Antibody Fv design against an ArsR family transcriptional regulator

The target is an ArsR family transcriptional regulator from the Bacteroidota/Chlorobiota group, possibly a single domain of the full protein.

Target sequence: MNLRIATEIGKCLSNKIRFQILEWLKEPEKHFPPHETLKHFNDGVCVTYIQEKTGLSQSTISTYLTNMEKCGLLISTRHGKWSYLKRNEATIKAFTEYLT

The site centers on the helix running from T48 to T54 and the G55 to S57 loop that follows it. Around these lie the F32 to L38 loop, helical residues K16 and I17, and strand residues W82 and Y84.

Starting Fv: VH: QVQLVQSGAEVKKPGASVKVSCKASGYTEDSYRISWVRQAPGQGIEWMGWINYEIGEANYAQKVQGRVTMTTDRSTSTAYMDLRSLRSDDTAVYYCARYFFVPDPETGRMIRMLVWGQGTTVTVSS VL: DVVMTQSPLSLPVTLGQPASISCRSSQSFVDDEGDLFINWFQQRPGQSPRRLIYKVSYRSSGVPDRFSGSGSGTDFTLKISRVEAEDVGFYYCMQRNFDALTFGGGTKVEIK

Backbone model:
């Protein structure tokens, strides 16, 4: 973790909805309906569930989640055609340690 | 308790505009989309569009594109639907609607609950 | 654009008898978890619509079990096993995709 990477994470988290997505993903089962196909949240939450809860257009949620993945806050996993997003706890830990 | 409260009934002449408000009460952080629909007398429900009041993103149904503007005021948790160039076939009850994510009281699992406003009657007559 | 076609438009029924309402979508929407966003709404005279059924077949809280939903692909059905007087009103199917809501034309249920 260096100043440049920490700055990009800070820019990403300056948006309330992107911050809220990280918060929900701490405990997906408390915030999202059960998955119908995957049956678990081990690889995070599908993009469509996140889009629905945020109320964003498909293009906007895609941009938000791509930005969060690129800055290292999220990990994307594909099962077939579909993407699931979870927290990158290593990056989140490194960021909080960098600030303290 | 989550509620959507709309502004009162309006009577307008053709060519005028109307602005309907929809205020959310019962605080929530987890859904920012407010949808607008209308129902003409004796007719079905017609979707008009939605706005995300957190970021101001809007999407309009093609039938009303160019005549409708949806806006928000985040400080008051209020959404607005402004319909211009009114015609007699715009006479309808206008509803705002919003999804909320709440636990199912029986299972505890998250479910989507759609809540409607009480409706705003707009009458357009010459 | 997606079109939702309901039938019948008017459904006179006898108290205690079953009722069935059909809804056909011009396109099927399946999200990335295989969910179908088909909802059924009831609107009693002078009231706002309320949701009866979501995700094709799941009853909303407080909805009597005489209401059931079924279907797949583009064809969906709402059934009332025994119609009661309080069931009079309009019924709508609705399909949600990522960015839009599409309603069927409605079915008026009335006691004959």
């Amino acid at each position: 973790m260096n100043l440049r990477i920490a700055t990009e994470i800070g820019k990403c988290l300056s948006n309330k909805i992107r911050f809220q997505i990280l918060e929900w993903l701490k405990e997906p089962e408390k915030h999202f309906p059960p998955h119908e196909t995957l049956k678990h949240f081990n690889d995070g939450v599908c993009v469509t569930y996140i889009q629905e809860k945020t109320g964003l257009s498909q293009s906007t949620i895609s941009t938000y989640l791509t930005n969060m993945e690129k800055c290292g806050l999220l990990i994307s996993t594909r099962h077939g055609k579909w993407s699931y997003l979870k927290r990158n706890e290593a990056t989140i830990k490194a960021f909080t340690e960098y600030l303290t | 308790q989550v509620q959507l409260v709309q502004s009162g009934a309006e009577v307008k002449k053709p060519g005028a505009s109307v602005k309907v408000s929809c205020k959310a009460s019962g605080y929530t952080e987890d859904s920012y989309r407010i949808s607008w629909v209308r129902q003409a007398p004796g007719q079905g429900i017609e979707w008009m569009g939605w706005i995300n009041y957190e970021i101001g993103e809007a999407n309009y149904a093609q039938k009303v594109q160019g005549r409708v503007t949806m806006t928000t005021d985040r400080s008051t948790s209020t959404a607005y639907m402004d319909l211009r160039s009114l015609r007699s076939d715009d006479t309808a009850v206008y509803y705002c609607a919003r999804y909320f994510f709440v636990p199912d009281p029986e299972t505890g699992r998250m479910i989507r609950m759609l809540v409607w406003g009480q409706g705003t009657t707009v009458t357009v007559s010459s | 654009d997606v079109v939702m076609t309901q039938s019948p438009l008017s459904l006179p029924v006898t108290l205690g008898q079953p009722a069935s309402i059909s809804c056909r979508s011009s396109q099927s929407f399946v999200d990335d978890e295989g969910d179908l966003f088909i909802n059924w709404f009831q609107q009693r005279p002078g009231q706002s619509p309320r949701r009866l059924i979501y995700k094709v077949s799941y009853r909303s809280s407080g909805v009597p079990d005489r209401f059931s939903g079924s279907g797949s692909g583009t064809d969906f059905t709402l059934k009332i096993s025994r119609v009661e007087a309080e069931d009079v009103g309009f019924y709508y199917c609705m399909q949600r995709n990522f960015d839009a809501l599409t309603f069927g034309g409605g079915t008026k249920v009335e006691i004959k």

Binder residues carry H: for the heavy chain or L: for the light chain, and target residues have no prefix. Numbering is sequential along each chain. All structures and binding effects described here are computed predictions rather than measurements.

1. R to V at position H:33, D to N at L:32, G to A at L:34 and D to P at L:99 together loosen predicted binding versus the running best, here the starting Fv. H:V33 still touches G55 but cannot make the arginine's hydrogen bonds to the G55 and L56 backbone. The bonds from L:D32 to T48 and from L:D99 to the Q58 backbone also go. These polar losses may explain the drop, though none is isolated.

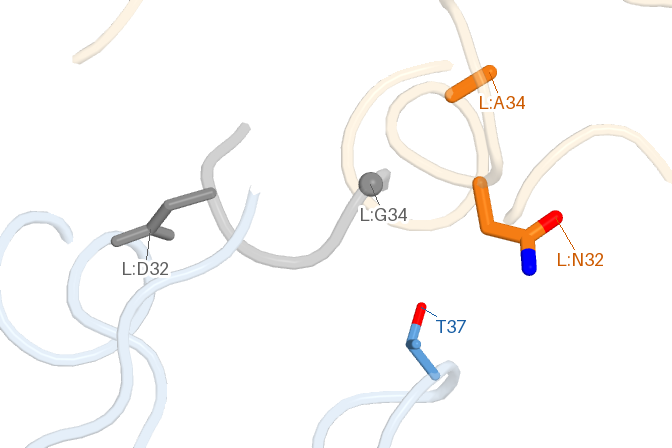
D to N at L:32 and G to A at L:34 near T37, with the old binder overlaid on the new pose, old side chains gray, new ones orange and target residues blue. Dashes in these pictures mark polar contacts in a single prediction; some don't hold up in repeat predictions, and the text doesn't count them.

2. For D to Y at position L:35, the predicted binding is about level with the running best. The aspartate in CDR-L1 hydrogen-bonds to Y49 but sits near the like-charged E36, while tyrosine only grazes E36. Relieving the repulsion may offset the lost bond. The running best stays.

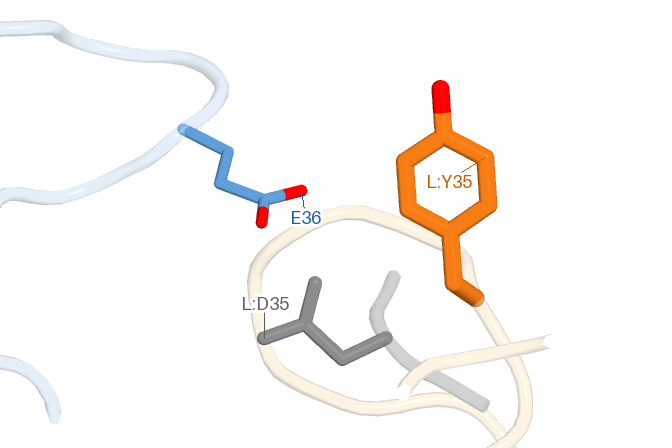
D to Y at L:35 near E36, with the old binder overlaid on the new pose.

3. Benchmarked against the running best, Y to S at position H:32 ranks lower for predicted binding. The CDR-H1 tyrosine lies against I17 and T54, whereas serine just brushes K53 and T54. The small side chain probably leaves a partly nonpolar patch uncovered.

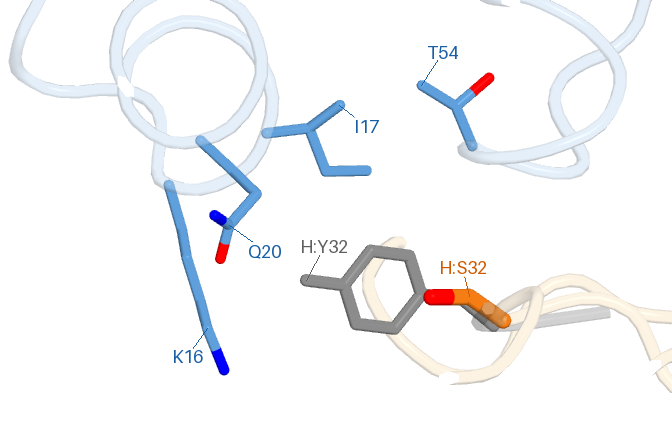
Y to S at H:32 with K16, I17, Q20 and T54.

4. R to T at position H:33, E to I at H:57, R to N at H:112 and E to H at L:33 leave the modeled hold far looser, with no reliable placement on the target. The original residues bond to the G55 and L56 backbone, to S57 and T60, to E52, and to Y84 and the E36 to L38 backbone, respectively. With all these polar anchors changed at once, the loss cannot be assigned to one.

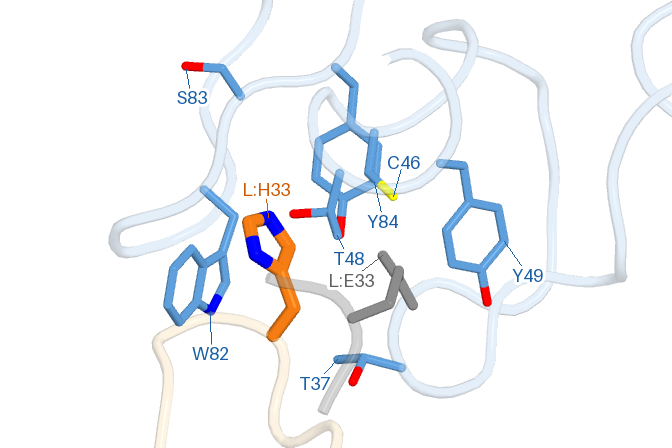
E to H at L:33, laid onto the earlier design's pose, with T37, C46, Y49 and Y84.

5. With Y to F at position H:99, R to K at H:109, M to E at H:113 and A to P at L:100, the predicted hold is essentially unchanged. Only H:109 has a lasting target contact, against P34, and lysine makes it fainter. H:F101 gains F32 while L:E33 loses some of its grip on H35 and E36. The substituted positions appear peripheral, and the set is not kept.

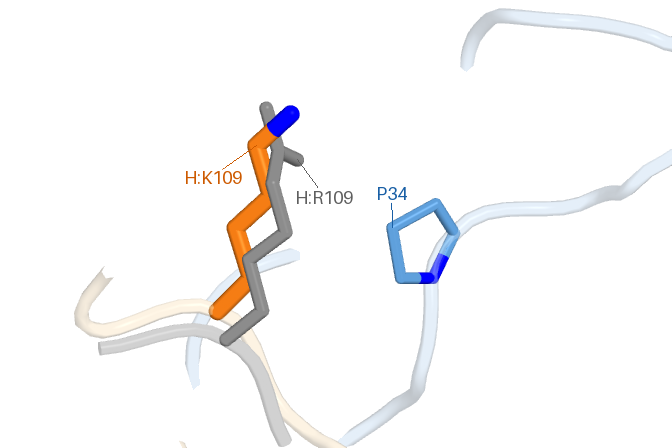
R to K at H:109 beside P34.

6. The modeled complex suggests that R to L at position H:109 does little to binding versus the running best. Leucine rests against P34 as arginine does, so this CDR-H3 contact seems to need no charge. Small gains around H:Y32 accompany small losses at L:E33, and the arginine stays.

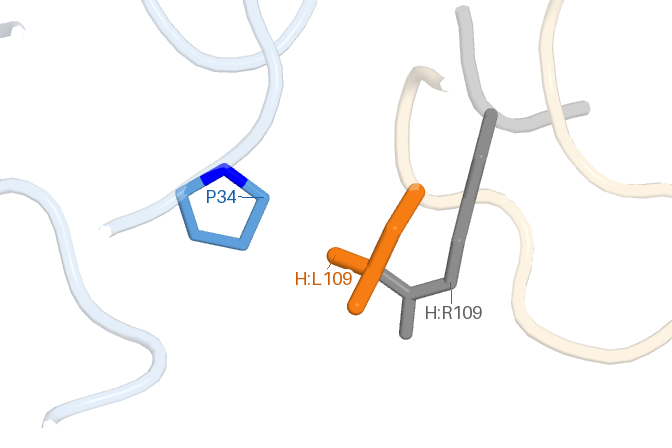
R to L at H:109 beside P34.

7. For R to I at position H:33, predicted binding falls far below the running best, and the complex can no longer be modeled with confidence. Isoleucine has neither the reach nor the donor groups to bond to the G55 and L56 backbone. This single substitution points to the CDR-H1 arginine as an anchor, although the contacts do not explain why the valine variant in trial 1 keeps its pose.

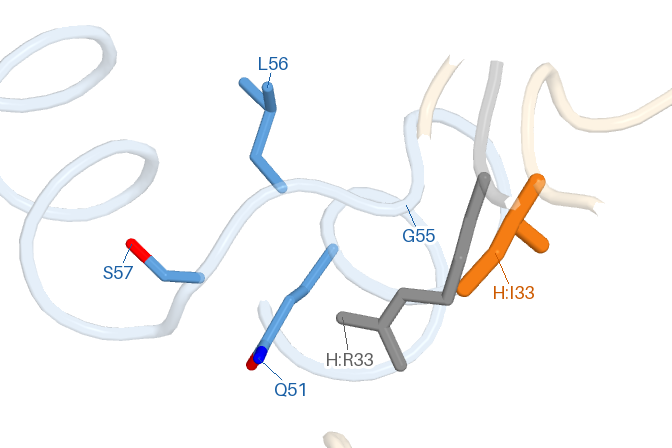
R to I at H:33 with Q51, G55, L56 and S57.

8. Set against the running best, G to K at position L:34 ranks about equally for predicted binding. Glycine skims T37, and lysine finds no lasting partner. The neighboring L:E33 loses backbone bonds to E36 and T37, perhaps balanced by H:Y32 gaining contacts with W24 and K53. The lysine is not kept.

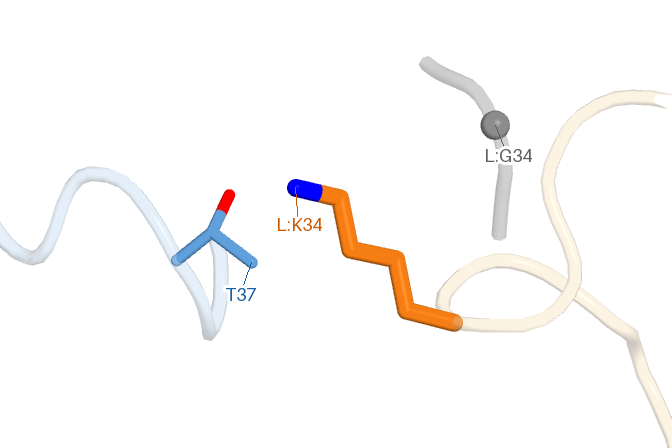
G to K at L:34 near T37, with the old binder overlaid on the new pose.

9. G to Q at position L:34 leaves the predicted hold much as it is in the running best. Glutamine settles against T48, replacing the faint touch on T37. There seems to be room for a side chain here but little reward for one, and glycine stays.

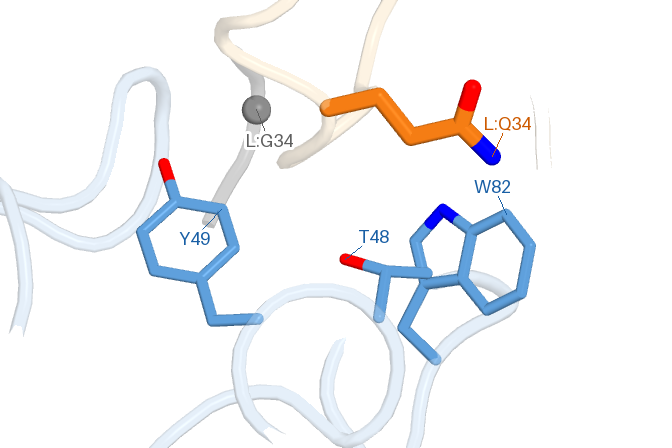
G to Q at L:34 with T48, Y49 and W82.

10. In the variant with F to V at position H:101, the predicted hold is far weaker, and no dependable pose emerges. The CDR-H3 phenylalanine lies across E52 and K53, whose aliphatic stems can offer a ring a nonpolar surface. Valine is probably too short to cover them.

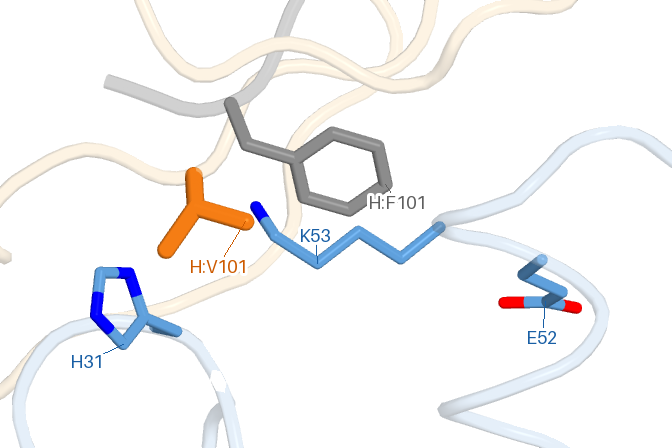
F to V at H:101 with H31, E52 and K53.

11. Modeling suggests that E to W at position H:54 with R to S at L:96 greatly loosens binding versus the running best, leaving the placement uncertain. H:E54 sits against K16 and I17, and L:R96 forms a salt bridge with E52. A bulky indole may crowd the first site, and serine cannot pair charges at the second. Either or both could be responsible.

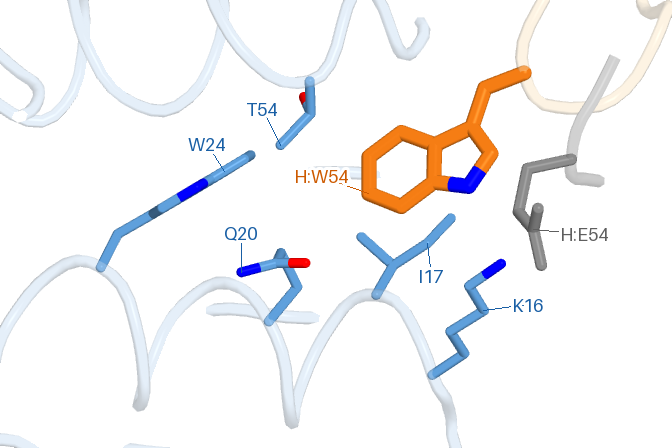
E to W at H:54 with K16, I17, Q20, W24 and T54.

12. For F to M at position H:101, predicted binding is far below the running best, again without a trustworthy pose. Methionine is hydrophobic and longer than valine, yet it does not rescue the complex. Together the two substitutions suggest that E52 and K53 call for the broad, rigid face of a ring.

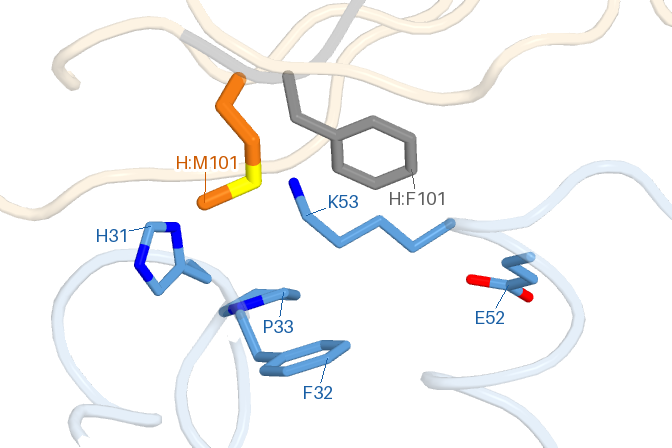
F to M at H:101 with H31, F32, P33, E52 and K53.

13. Benchmarked against the running best, I to T at position H:111 with D to S at L:32 ranks higher for predicted binding. H:T111 lightly touches P33, where isoleucine has no lasting contact. L:S32 gives up the aspartate's bond to T48 and its contact with W82, so those appear dispensable. The contacts explain neither the gain nor which substitution supplies it. Both carry forward in the new running best.

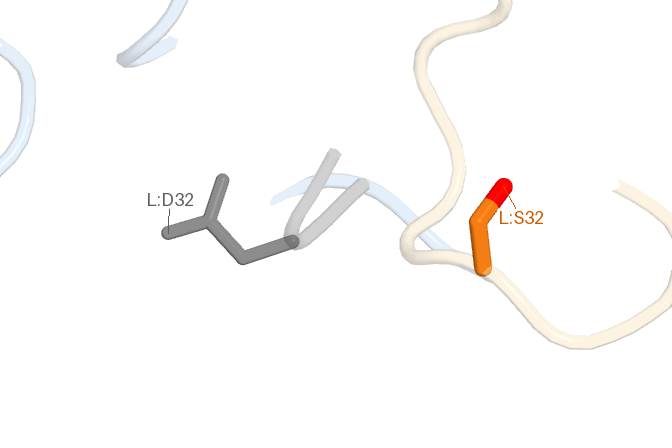
D to S at L:32, with the old binder overlaid on the new pose and no target residue near enough to draw.

14. Y to W at position H:32 with R to E at H:33 leaves the modeled hold far looser than in the running best, and the pose moves. H:W32 only grazes N15, abandoning the tyrosine's contacts with I17, W24, K53 and T54. H:E33 bonds to S57 and T60 instead of the G55 and L56 backbone, and H:N52 loses its backbone bonds to T54 and G55. The new bonds apparently cannot replace the original network.

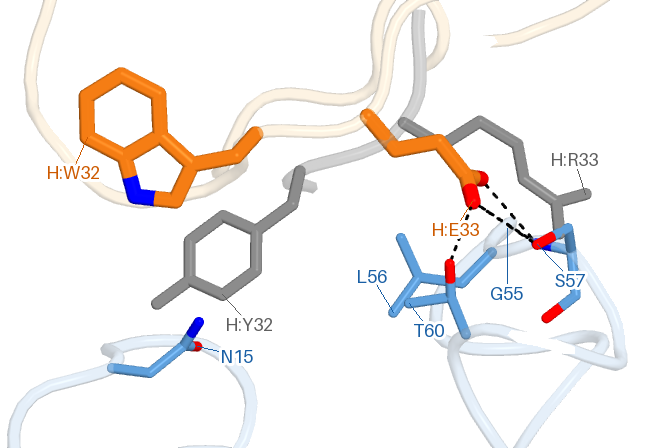
Y to W at H:32 and R to E at H:33 with N15, G55, L56, S57 and T60, the old binder overlaid on the new pose.

15. With D to Y at position L:35, now made on the trial 13 design, the predicted hold is stronger. Neither residue contacts the target consistently here, and the one addition is L:E33 resting against E36, so the explanation is uncertain. Unlike in trial 2, the aspartate has no Y49 bond to lose, which may let the removal of charge near E36 pay off. The tyrosine joins the running best.

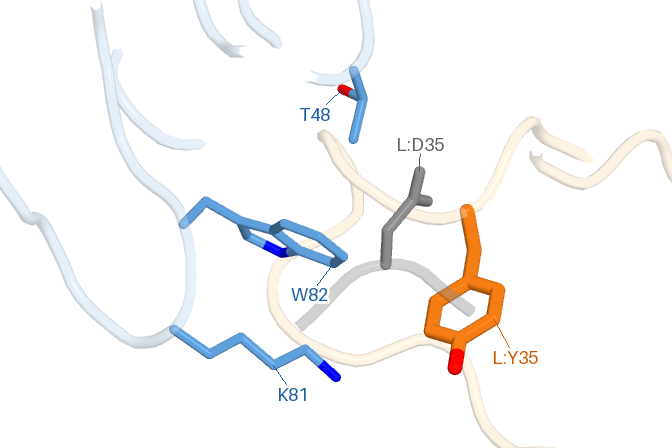
D to Y at L:35 with T48, K81 and W82.

16. The modeled complex suggests that E to D at position L:33 with G to R at L:34 greatly loosens binding versus the running best. The pose shifts: L:D33 pairs with R78 instead of holding the E36 to L38 backbone, and L:R34 brushes V47, T48, W82 and S83. H:E57 also loses S57. Displacement from these loops probably causes the drop, but this pair alone cannot show which substitution drives it.

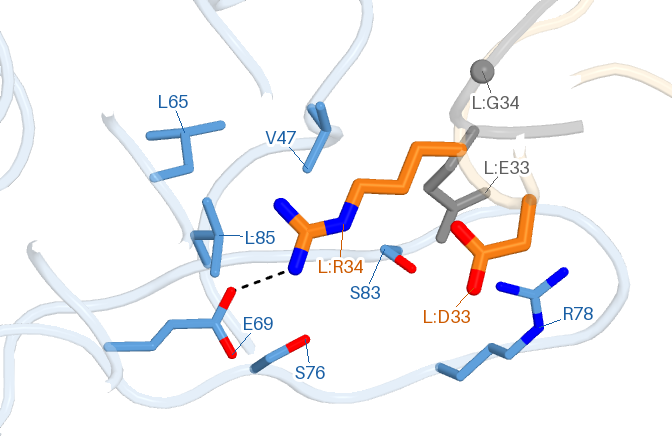
E to D at L:33 and G to R at L:34 with V47, R78 and S83, the old binder overlaid on the new pose.

17. For R to W at position H:109, predicted binding is weaker than in the running best. Tryptophan keeps P34 and adds F41, but L:E33 loses its backbone bond to T37. Since lysine and leucine are tolerated, the larger ring may be disturbing the target loop that both chains touch.

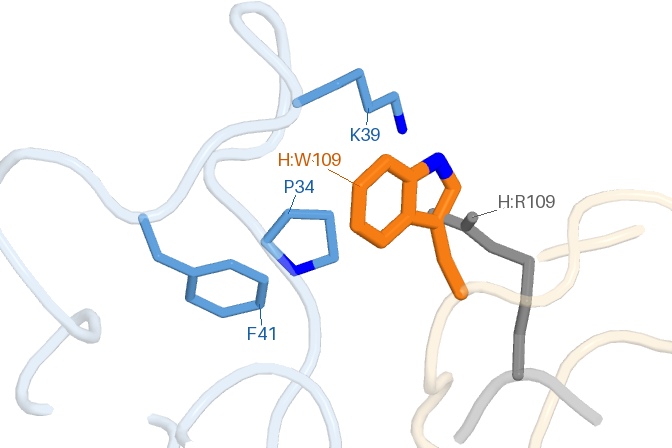
R to W at H:109 with P34, K39 and F41.

18. Compared with the running best, S to G at position H:31, Y to F at H:99, E to D at L:33 and R to K at L:96 together rank higher for predicted binding. L:D33 keeps the E36 to L38 backbone bonds and adds bonds to T48 and Y84. H:G31 preserves the main-chain bond to K53, H:F99 has no lasting contact, and L:K96 gives up the E52 salt bridge. Nearby, L:Y35 meets W82, L:K55 bonds to Y49 and L:Y58 bonds to E36. A snugger light-chain fit may explain the gain, though no substitution is isolated. Aspartate's fit here casts suspicion on L:R34 in trial 16. All four carry forward.

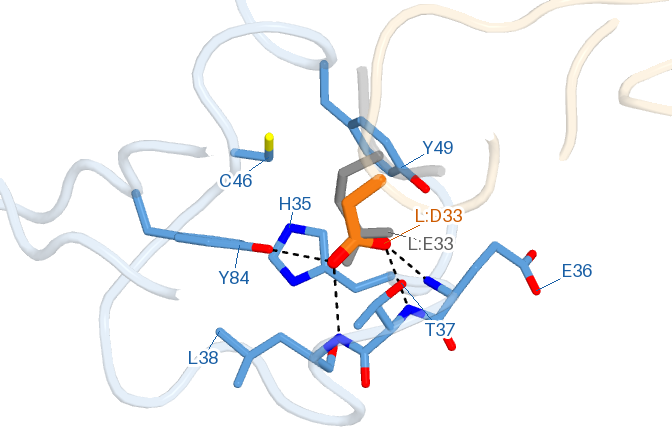
E to D at L:33 with H35, E36, T37, L38, C46, Y49 and Y84.

The trial 18 design is the overall best, combining the substitutions of trials 13, 15 and 18. Its predicted binding is far better than that of the starting Fv, and its interface is modeled with confidence.

Final Fv: VH: QVQLVQSGAEVKKPGASVKVSCKASGYTEDGYRISWVRQAPGQGIEWMGWINYEIGEANYAQKVQGRVTMTTDRSTSTAYMDLRSLRSDDTAVYYCARFFFVPDPETGRMTRMLVWGQGTTVTVSS VL: DVVMTQSPLSLPVTLGQPASISCRSSQSFVDSDGYLFINWFQQRPGQSPRRLIYKVSYRSSGVPDRFSGSGSGTDFTLKISRVEAEDVGFYYCMQKNFDALTFGGGTKVEIK

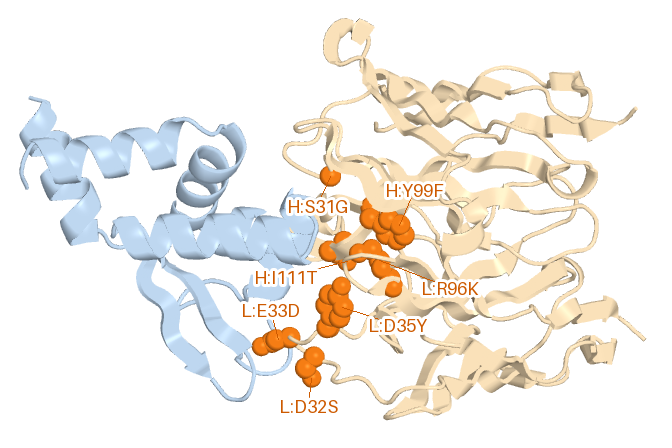
The final complex, with the target pale blue, the binder pale orange and side chains that differ from the start as orange spheres.

Against this target, the predictions favor a binder that combines backbone hydrogen bonds with well-fitted rings. Single substitutions support arginine at H:33 for the G55 and L56 backbone, phenylalanine at H:101 over E52 and K53, and tyrosine at H:32 against T54. The final model also uses H:N52 and H:E57 along the T54 to T60 stretch, acidic H:E29, H:D30 and H:E54 opposite K53 and K16, H:R112 opposite E52, and H:M110 against K30 to P33, though none of these is tested alone.

On the light chain, the predictions favor an acid at L:33 to hold the E36 to L38 backbone, with aspartate in the best design, serine at L:32 and tyrosine at L:35 beside it. They argue against replacing H:R33, shrinking H:Y32, giving up the ring at H:101, placing tryptophan at H:109, and probably arginine at L:34. Extra contacts at the rim bring little predicted benefit, especially when they cost bonds to the target's loops.